# Shaping a minibinder for translation initiation factor IF-3

The binder covers a helical face of bacterial translation initiation factor IF-3 and the loops beside it, a surface where charged side chains border a hydrophobic patch.

Target sequence: MRINEEIRIREVRVTSAAGEQLGIMPTVEALRMAEDQHLDLVEVAPNARPPVCRIMDFGKFRYEQQKREKEAKKKQKTISIKEVKLRPNIDEHDFNVKLKNALRFVEEGNKVKVTIMFRGRELSHPELGRAVLDRVSERMGELVTIERGAKLEGKNMTMILSPKVQKPAKAQKPAKQQDKGGNDDAED

Starting binder, 65 residues: VSREERREIIEIIIRIYFRAMRRAFRRLIRLLRSGRASREEIRRIIRRLERLYRAMERMVRRVMQ

The predicted pose of the binder on its target:
């Protein structure tokens, strides 16, 4: 985006800071108008004939633009890890509720942390928790890959599942590619 | 497992696979429109569509039984 003396064309269409059309004029006249207002002449449409310039505070414009881009990056979908918590003695109904939640997280493109919560003497039977984790991974089948296998950490046994079919929102796409089709370079 | 719970699980599975297949179809159409699609690139996408459909079928069958 060219401003002020960077604008080398002889004639421009000028818009005021308030958006009023000021008409077509020589670039030197437009530059003088901007200087008189302590503002900048900014080439906003270089491909128009004549090119369109706007009188504005370019420093403020750049600050506002950078602020919006920074906020958009913060709102940019990060890979989220969503947690589903189960007991080692979970019944079939509650298991299916947790499974549905895990499936919904995968549908949204999130990783799933599956956590078995042991209480008291249940820690003496970690195989029961491992069996529940195995059921979750089996039931989710080809929709996921195991990123991290079952691991007992204190009173919790955890496993991390990654979407295999659903494309993760962030980690898979270079910013320059606009192809939204299936991503065959997905993870093995 | 209740009939309603089974239906809800199947619905989620189908939506996941449908979105993946739709992406593959869009890629196929884009390749064809580019005029530069090789026969091998087209076959790769068609094979992926086949794999997605068969995987969906297997998962739905397992939920029903």
């Amino acid at each position: 985006m060219r401003i002020n003396e960077e604008i080398r064309i002889r004639e421009v269409r000028v818009t005021s800071a308030a958006g009023e059309q000021l008409g077509i004029m020589p670039t030197v006249e437009a530059l003088r108008m901007a200087e008189d207002q302590h503002l900048d002449l900014v080439e906003v449409a270089p491909n128009a004939r004549p090119p369109v310039c706007r009188i504005m505070d370019f420093g403020k414009f750049r600050y506002e633009q950078q602020k919006r881009e920074k906020e958009a990056k913060k709102k940019q979908k990060t890979i989220s890890i969503k947690e589903v918590k189960l007991r080692p003695n979970i019944d079939e109904h509650d298991f299916n509720v947790k499974l549905k939640n895990a499936l919904r997280f995968v549908e949204e493109g999130n990783k799933v942390k599956v956590t078995i919560m042991f209480r008291g003497r249940e820690l003496s039977h970690p195989e029961l928790g491992r069996a529940v984790l195995d059921r979750v991974s089996e039931r989710m089948g080809e929709l996921v890959t195991i990123e991290r296998g079952a691991k007992l950490e204190g009173k919790n046994m955890t496993m991390i599942l990654s979407p295999k079919v659903q494309k993760p929102a962030k980690a898979q796409k270079p910013a320059k590619q606009q192809d939204k089709g299936g991503n065959d370079d997905a993870e093995d | 497992v209740s009939r309603e719970e089974r239906r809800e699980i199947i619905e989620i599975i189908i939506r996941i696979y449908f979105r993946a297949m739709r992406r593959a179809f869009r890629r196929l159409i884009r390749l064809l429109r580019s005029g530069r699609a090789s026969r091998e690139e087209i076959r790769r996408i068609i094979r992926r569509l086949e794999r997605l459909y068969r995987a969906m079928e297997r998962m739905v069958r397992r939920v029903m039984q």

The binder's first helix runs along target Lys100, Leu103, Arg104 and Glu107, while its second meets Met140 and Glu142. Both reach target Leu143 and Val165. Every structure and binding outcome here comes from computation rather than experiment.

## Step 1

Q: R27Q replaces binder Arg27, a first-helix residue with no steady target contact. Is predicted binding up, down or flat?

A: Flat. Gln27 is no more engaged, and binder Leu52 loses its contact with target Val165 at no apparent cost. The starting design stays.

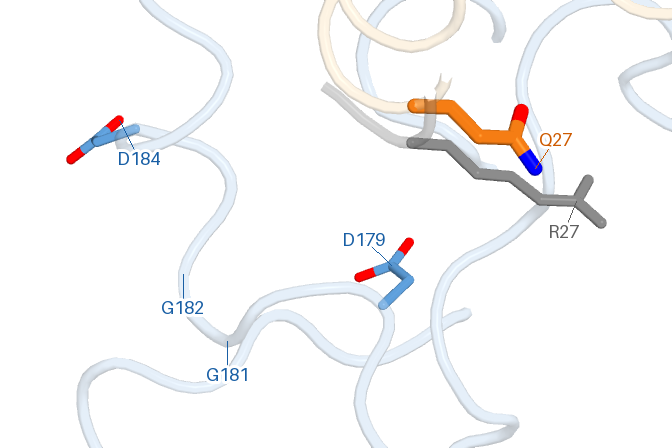
R27Q, with the old side chain gray, the new one orange, and target Asp179, Gly181, Gly182 and Asp184 blue. Here and below, any dashes link polar atoms that lie close in one sampled model; a bond that most other predictions lack is treated as absent in the text.

## Step 2

Q: In the binder's first helix, E8D shortens Glu8, which forms a salt bridge with target Lys100, and R30H replaces an arginine with no lasting target partner. Does the pair compromise binding?

A: No, modelled binding is intact. Asp8 keeps the bridge and the packing, so the shorter acid apparently reaches far enough. Neither change is kept.

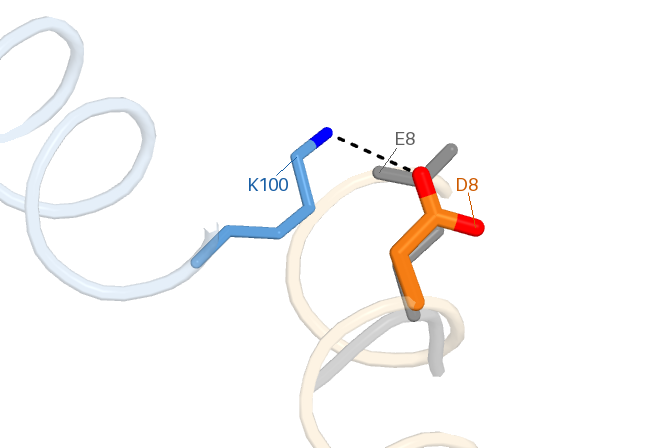
E8D beside target Lys100.

## Step 3

Q: Binder Met59, in the second helix, rests against target Met140 and Leu143. What's the verdict on M59H?

A: Favourable: predicted binding improves, making this the best design so far. His59 retains that packing and adds a hydrogen bond to the backbone of target Arg139, while binder Ile13 gains contact with target Leu103. The ring probably suits this edge of the patch because it offers both a packing surface and a polar nitrogen.

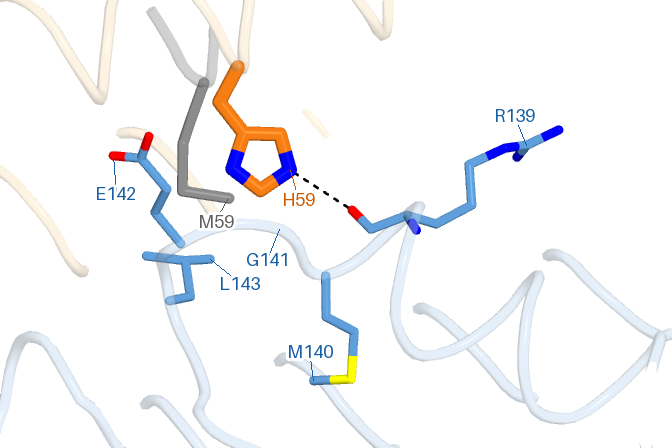
M59H with target Arg139, Met140, Gly141, Glu142 and Leu143.

## Step 4

Q: Binder Arg22, in the first helix, has no consistent contact with the target. How would you characterise the effect of R22K?

A: Neutral: computed binding is unaltered. Lys22 keeps the positive charge and likewise finds no partner. The change is dropped.

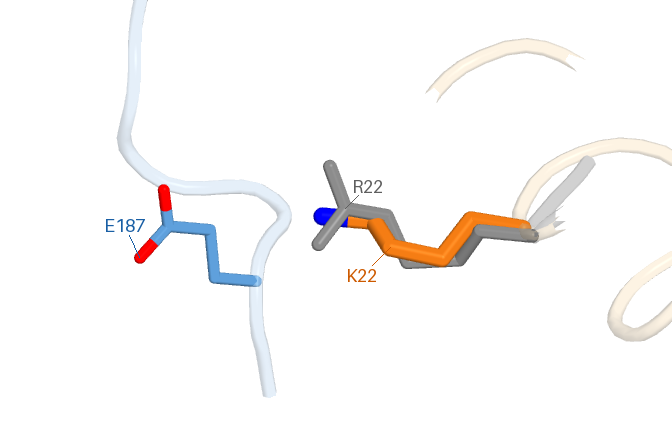
R22K with target Glu187.

## Step 5

Q: I13V trims binder Ile13, which lies against target Leu103 and Leu143, and R27Q replaces the unengaged Arg27 farther along the first helix. Would they likely compromise the binder's hold?

A: Unlikely; the hold is predicted to stay about the same. Val13 only grazes target Leu143, and binder Ile9 leaves target Asn96, so a little less packing here seems tolerable. Neither change is adopted.

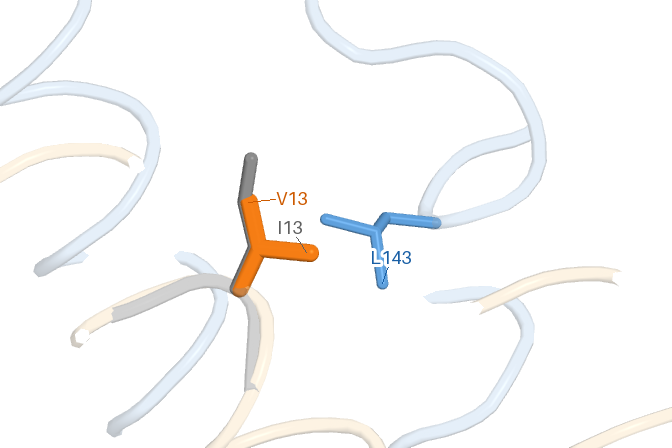
I13V near target Leu143, with the old binder laid onto the new pose.

## Step 6

Q: On the binder's first helix, Ile16 contacts target Glu107 and Leu143, while Arg19 brushes Glu107 and Gln166. Up, down or flat: binding after I16M and R19S?

A: Flat, by prediction. Met16 adds target Leu103 and Val106 to its neighbours, Ser19 just reaches Gln166, and the backbone of binder Val1 hydrogen bonds to target Glu92. Gains and losses may cancel, but the pairing hides each change's effect. Both are set aside.

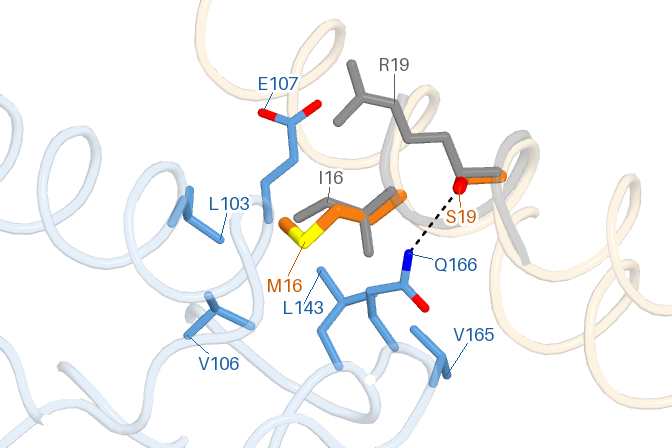
I16M and R19S with target Leu103, Val106, Glu107, Leu143, Val165 and Gln166.

## Step 7

Q: Binder Arg15, in the first helix, lies against target Glu107 and forms a salt bridge with it. Can you tell me if R15A compromises binding?

A: Yes, predicted binding is compromised. Ala15 scarcely reaches the glutamate, and the loss of both charge and length is the likely cause. Arg15 stays.

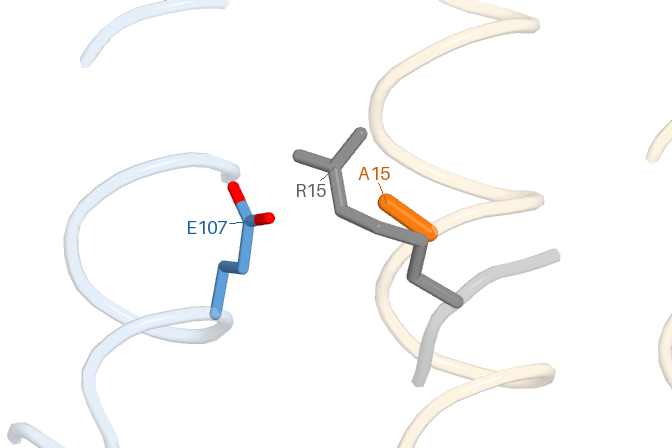
R15A beside target Glu107.

## Step 8

Q: Val1 sits in the loop at the binder's N-terminus, without a settled target contact. What's the verdict on V1S?

A: Neutral, with modelled binding unchanged. The small, polar serine makes no lasting contact either, which probably explains the indifference. It is not carried forward.

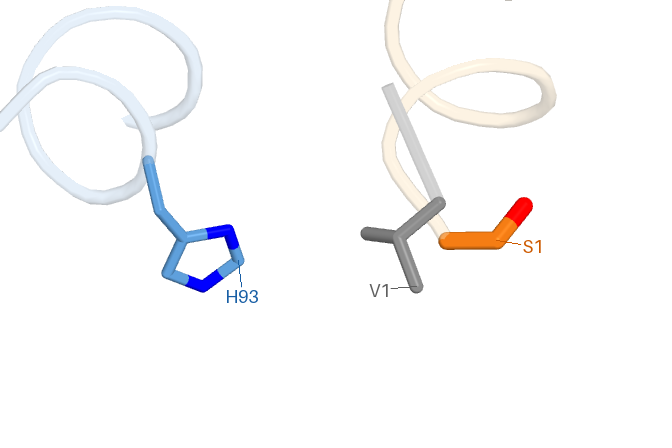
V1S with target His93.

## Step 9

Q: R22N removes the charge of binder Arg22, still without a target partner on the first helix. How would you characterise its effect?

A: Neutral: predicted binding is unaltered, and Arg22 remains. Asn22 is as unengaged as the lysine was, suggesting that this position contributes little, charged or not.

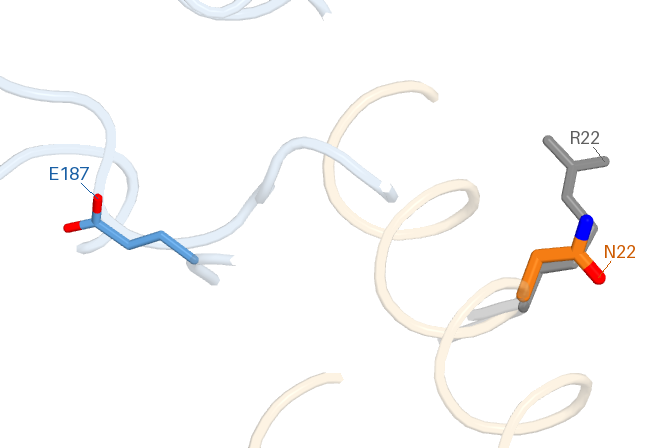
R22N with target Glu187.

## Step 10

Q: V1M lengthens the binder's unengaged terminal Val1, and I13V shortens Ile13, which contacts target Leu103 and Leu143. Would these likely loosen the hold?

A: Unlikely; the hold is predicted to tighten, and both changes enter the best design so far. Met1 settles against target Asn96, while Val13 only skims Leu143. Binder Ile9 trades target Asn96 for Leu103, and binder Arg23 loses its hydrogen bond to the target's Val165 backbone.

Methionine's reach is a plausible reason, since serine at position 1 and the earlier pair containing I13V made no clear difference. However, V1M is not tested alone, so the credit belongs to the pair.

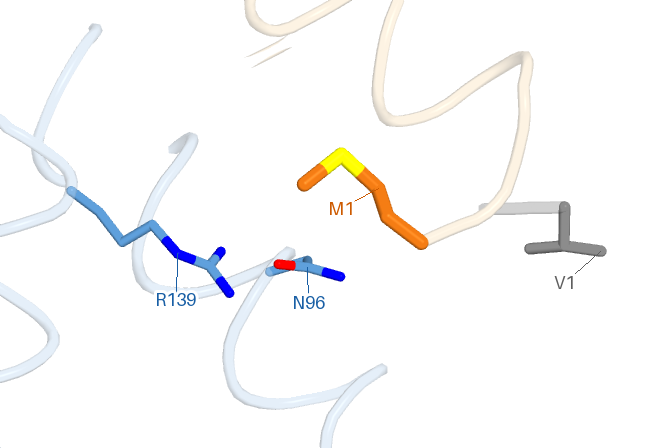
V1M with target Asn96 and Arg139, with the old binder laid onto the new pose.

## Step 11

Q: Binder Ile16, in the first helix, now touches target Glu107, Leu143 and Val165. Is binding up, down or flat after I16V?

A: Down, in the prediction, so Ile16 stays. Val16 keeps the same partners, but the binder shifts: its Arg23 and Leu52 gain contact with target Val165, while its Glu5 loses a hydrogen bond to target Asn96. Valine may be too short to fill this spot without moving the helix, whereas the longer methionine was tolerated alongside R19S.

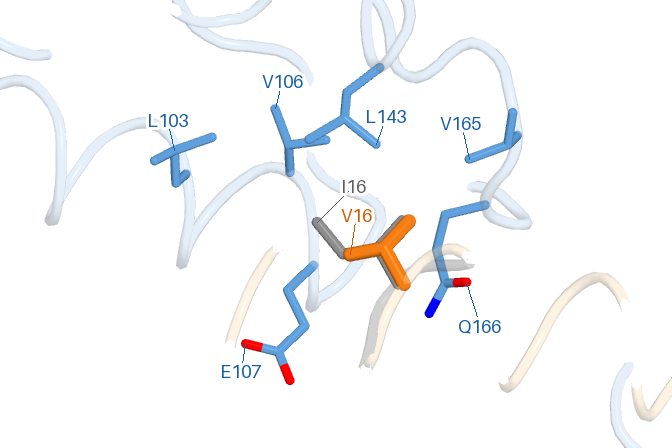
I16V among target Leu103, Val106, Glu107, Leu143, Val165 and Gln166.

## Step 12

Q: Binder Arg26, in the first helix, grazes target Asp188, and binder Arg62, in the second, grazes Gly141. Do R26N and R62K together compromise binding?

A: No, computed binding is intact. Neither new residue holds a target contact, the binder moves, and its Ile16 parts from target Val165. Those glancing arginine contacts seem dispensable, but the pair is not kept.

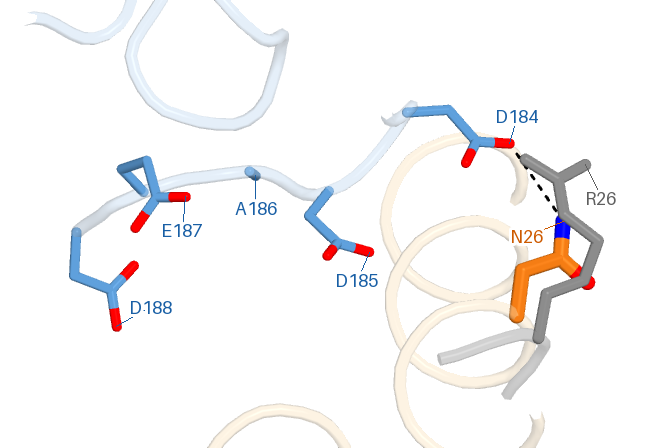
R26N with the target stretch from Asp184 to Asp188.

## Step 13

Q: Binder Tyr17, in the first helix, spans target Leu143 and Val165. What's the verdict on Y17I?

A: Strongly unfavourable, with much weaker predicted binding. Ile17 reaches only Leu143, and the interface rearranges. Binder Val13 and Ala20 gain hydrophobic contacts, but binder Glu5, Ile9 and Ile16 lose their links to target Asn96, Leu103 and Val165, respectively. The broad aromatic ring probably covers this patch in a way that a compact, branched side chain cannot. Tyr17 stays.

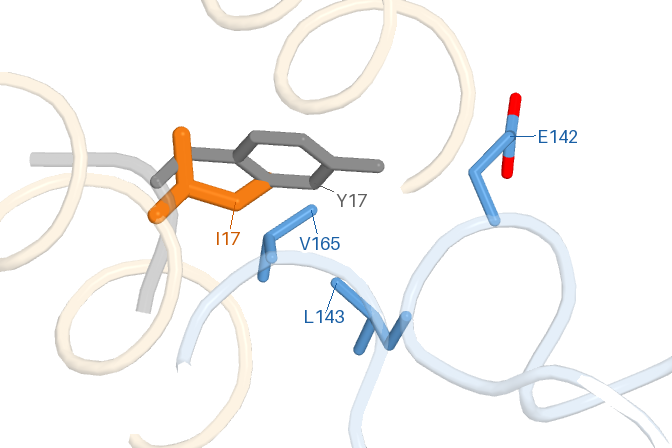
Y17I with target Glu142, Leu143 and Val165.

## Step 14

Q: R26E reverses the charge of binder Arg26, the first-helix residue that lightly touches target Asp188. How would you characterise its effect?

A: Favourable: modelled binding improves, giving a new best design so far. Glu26 has no steady target contact, but the binder repositions and its Leu52 meets target Val165. The contacts don't clearly explain the gain. Asparagine here made no difference alongside R62K, so the negative charge may act indirectly.

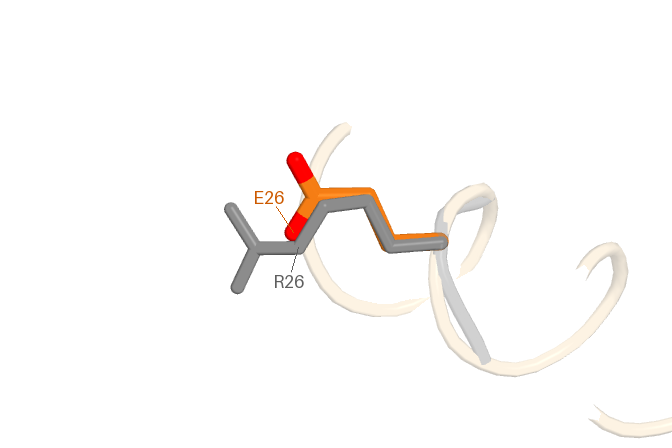
R26E, with the old binder laid onto the new pose and no target residue close enough to draw.

## Step 15

Q: V13F enlarges binder Val13, now against target Leu103, and A55R enlarges binder Ala55, which brushes target Glu142 from the second helix. Would they likely compromise the hold?

A: Yes, the predicted hold is far weaker, and both are discarded. The binder cannot be placed reliably, so its new contacts are unknown. Crowding is plausible with such bulky replacements, but neither can be blamed individually.

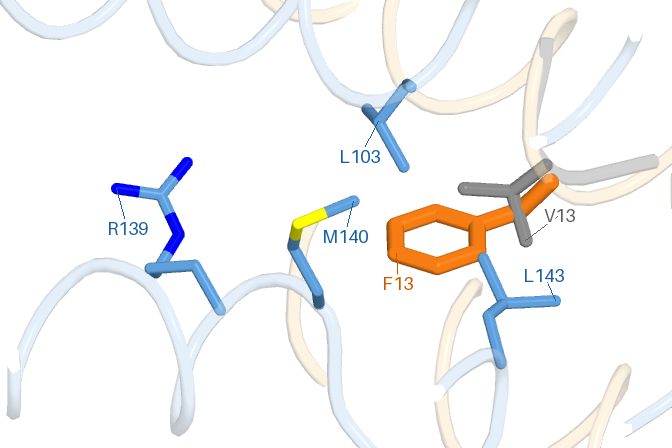
V13F laid onto the earlier design's pose, with target Leu103, Arg139, Met140 and Leu143.

## Step 16

Q: Binder Leu52, in the second helix, leans on target Val165. Up, down or flat: binding after L52K?

A: Sharply down, as modelled, so Leu52 stays. Lys52 forms a salt bridge with target Asp188 in place of the Val165 contact, and binder Ile12 loses touch with target Lys100. The leucine's contact vanished harmlessly in the first steps, so the likelier problem is introducing a charge beside the hydrophobic patch.

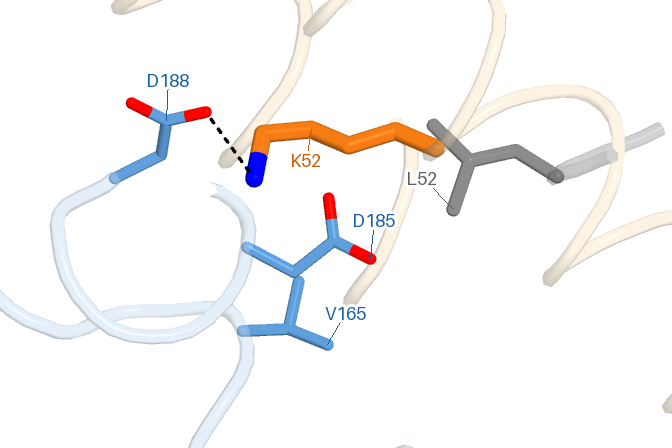
L52K with target Val165, Asp185 and Asp188.

## Step 17

Q: Binder Arg44, in the second helix, forms a salt bridge with Asp184 in the target's acidic tail. Can you tell me if R44Y compromises binding?

A: Yes, predicted binding suffers. Tyr44 finds no stable partner and the binder shifts, probably because an uncharged ring cannot replace the attraction to aspartate. Arg44 is retained.

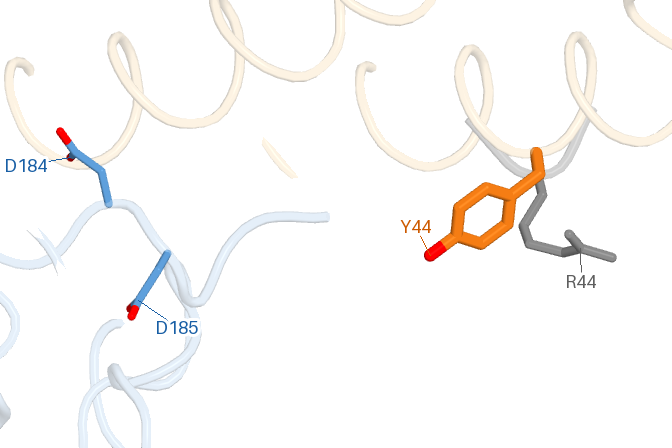
R44Y with target Asp184 and Asp185.

## The resulting design

The overall best is the design from step 14, carrying V1M, I13V, R26E and M59H. Its predicted binding is far better than the starting design's, and its interface is modelled with confidence.

Final sequence: MSREERREIIEIVIRIYFRAMRRAFERLIRLLRSGRASREEIRRIIRRLERLYRAMERHVRRVMQ

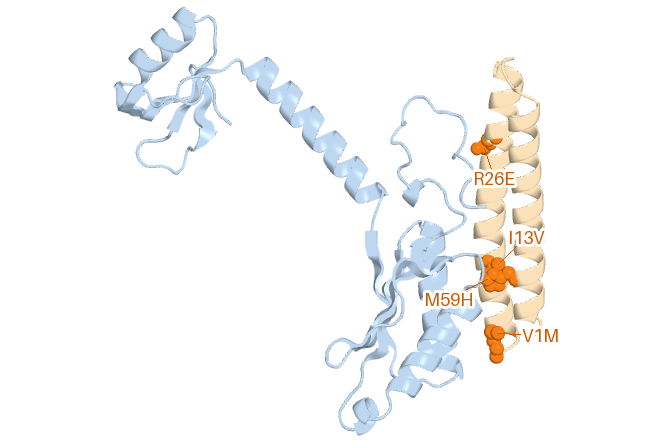
The whole final complex, with the target pale blue, the binder pale orange, and side chains that differ from the start as orange spheres.

## What this target wants from a binder

The predictions favour a closely fitted hydrophobic centre over target Leu103, Leu143 and Val165. The binder supplies it with Ile12, a modest aliphatic residue at 13, something larger than valine at 16, the aromatic Tyr17 and the nonpolar Leu52. At the edge, histidine at 59 combines packing with a hydrogen bond to the target backbone. Met1, favoured together with Val13, reaches target Asn96.

Around that centre, the models favour complementary charges: an acid at binder position 8 for target Lys100, Arg15 for target Glu107, and Arg44 for target Asp184. Binder Arg19 and Arg58 also bridge to target Glu107 and Glu142, though their individual worth is untested. Glutamate is favoured at 26 without a direct contact, while positions 22, 27 and 30 appear tolerant.

The predictions argue against shrinking positions 16 or 17, removing Arg15 or Arg44, enlarging 13 and 55 together, or placing lysine at 52, even when it brings a new salt bridge.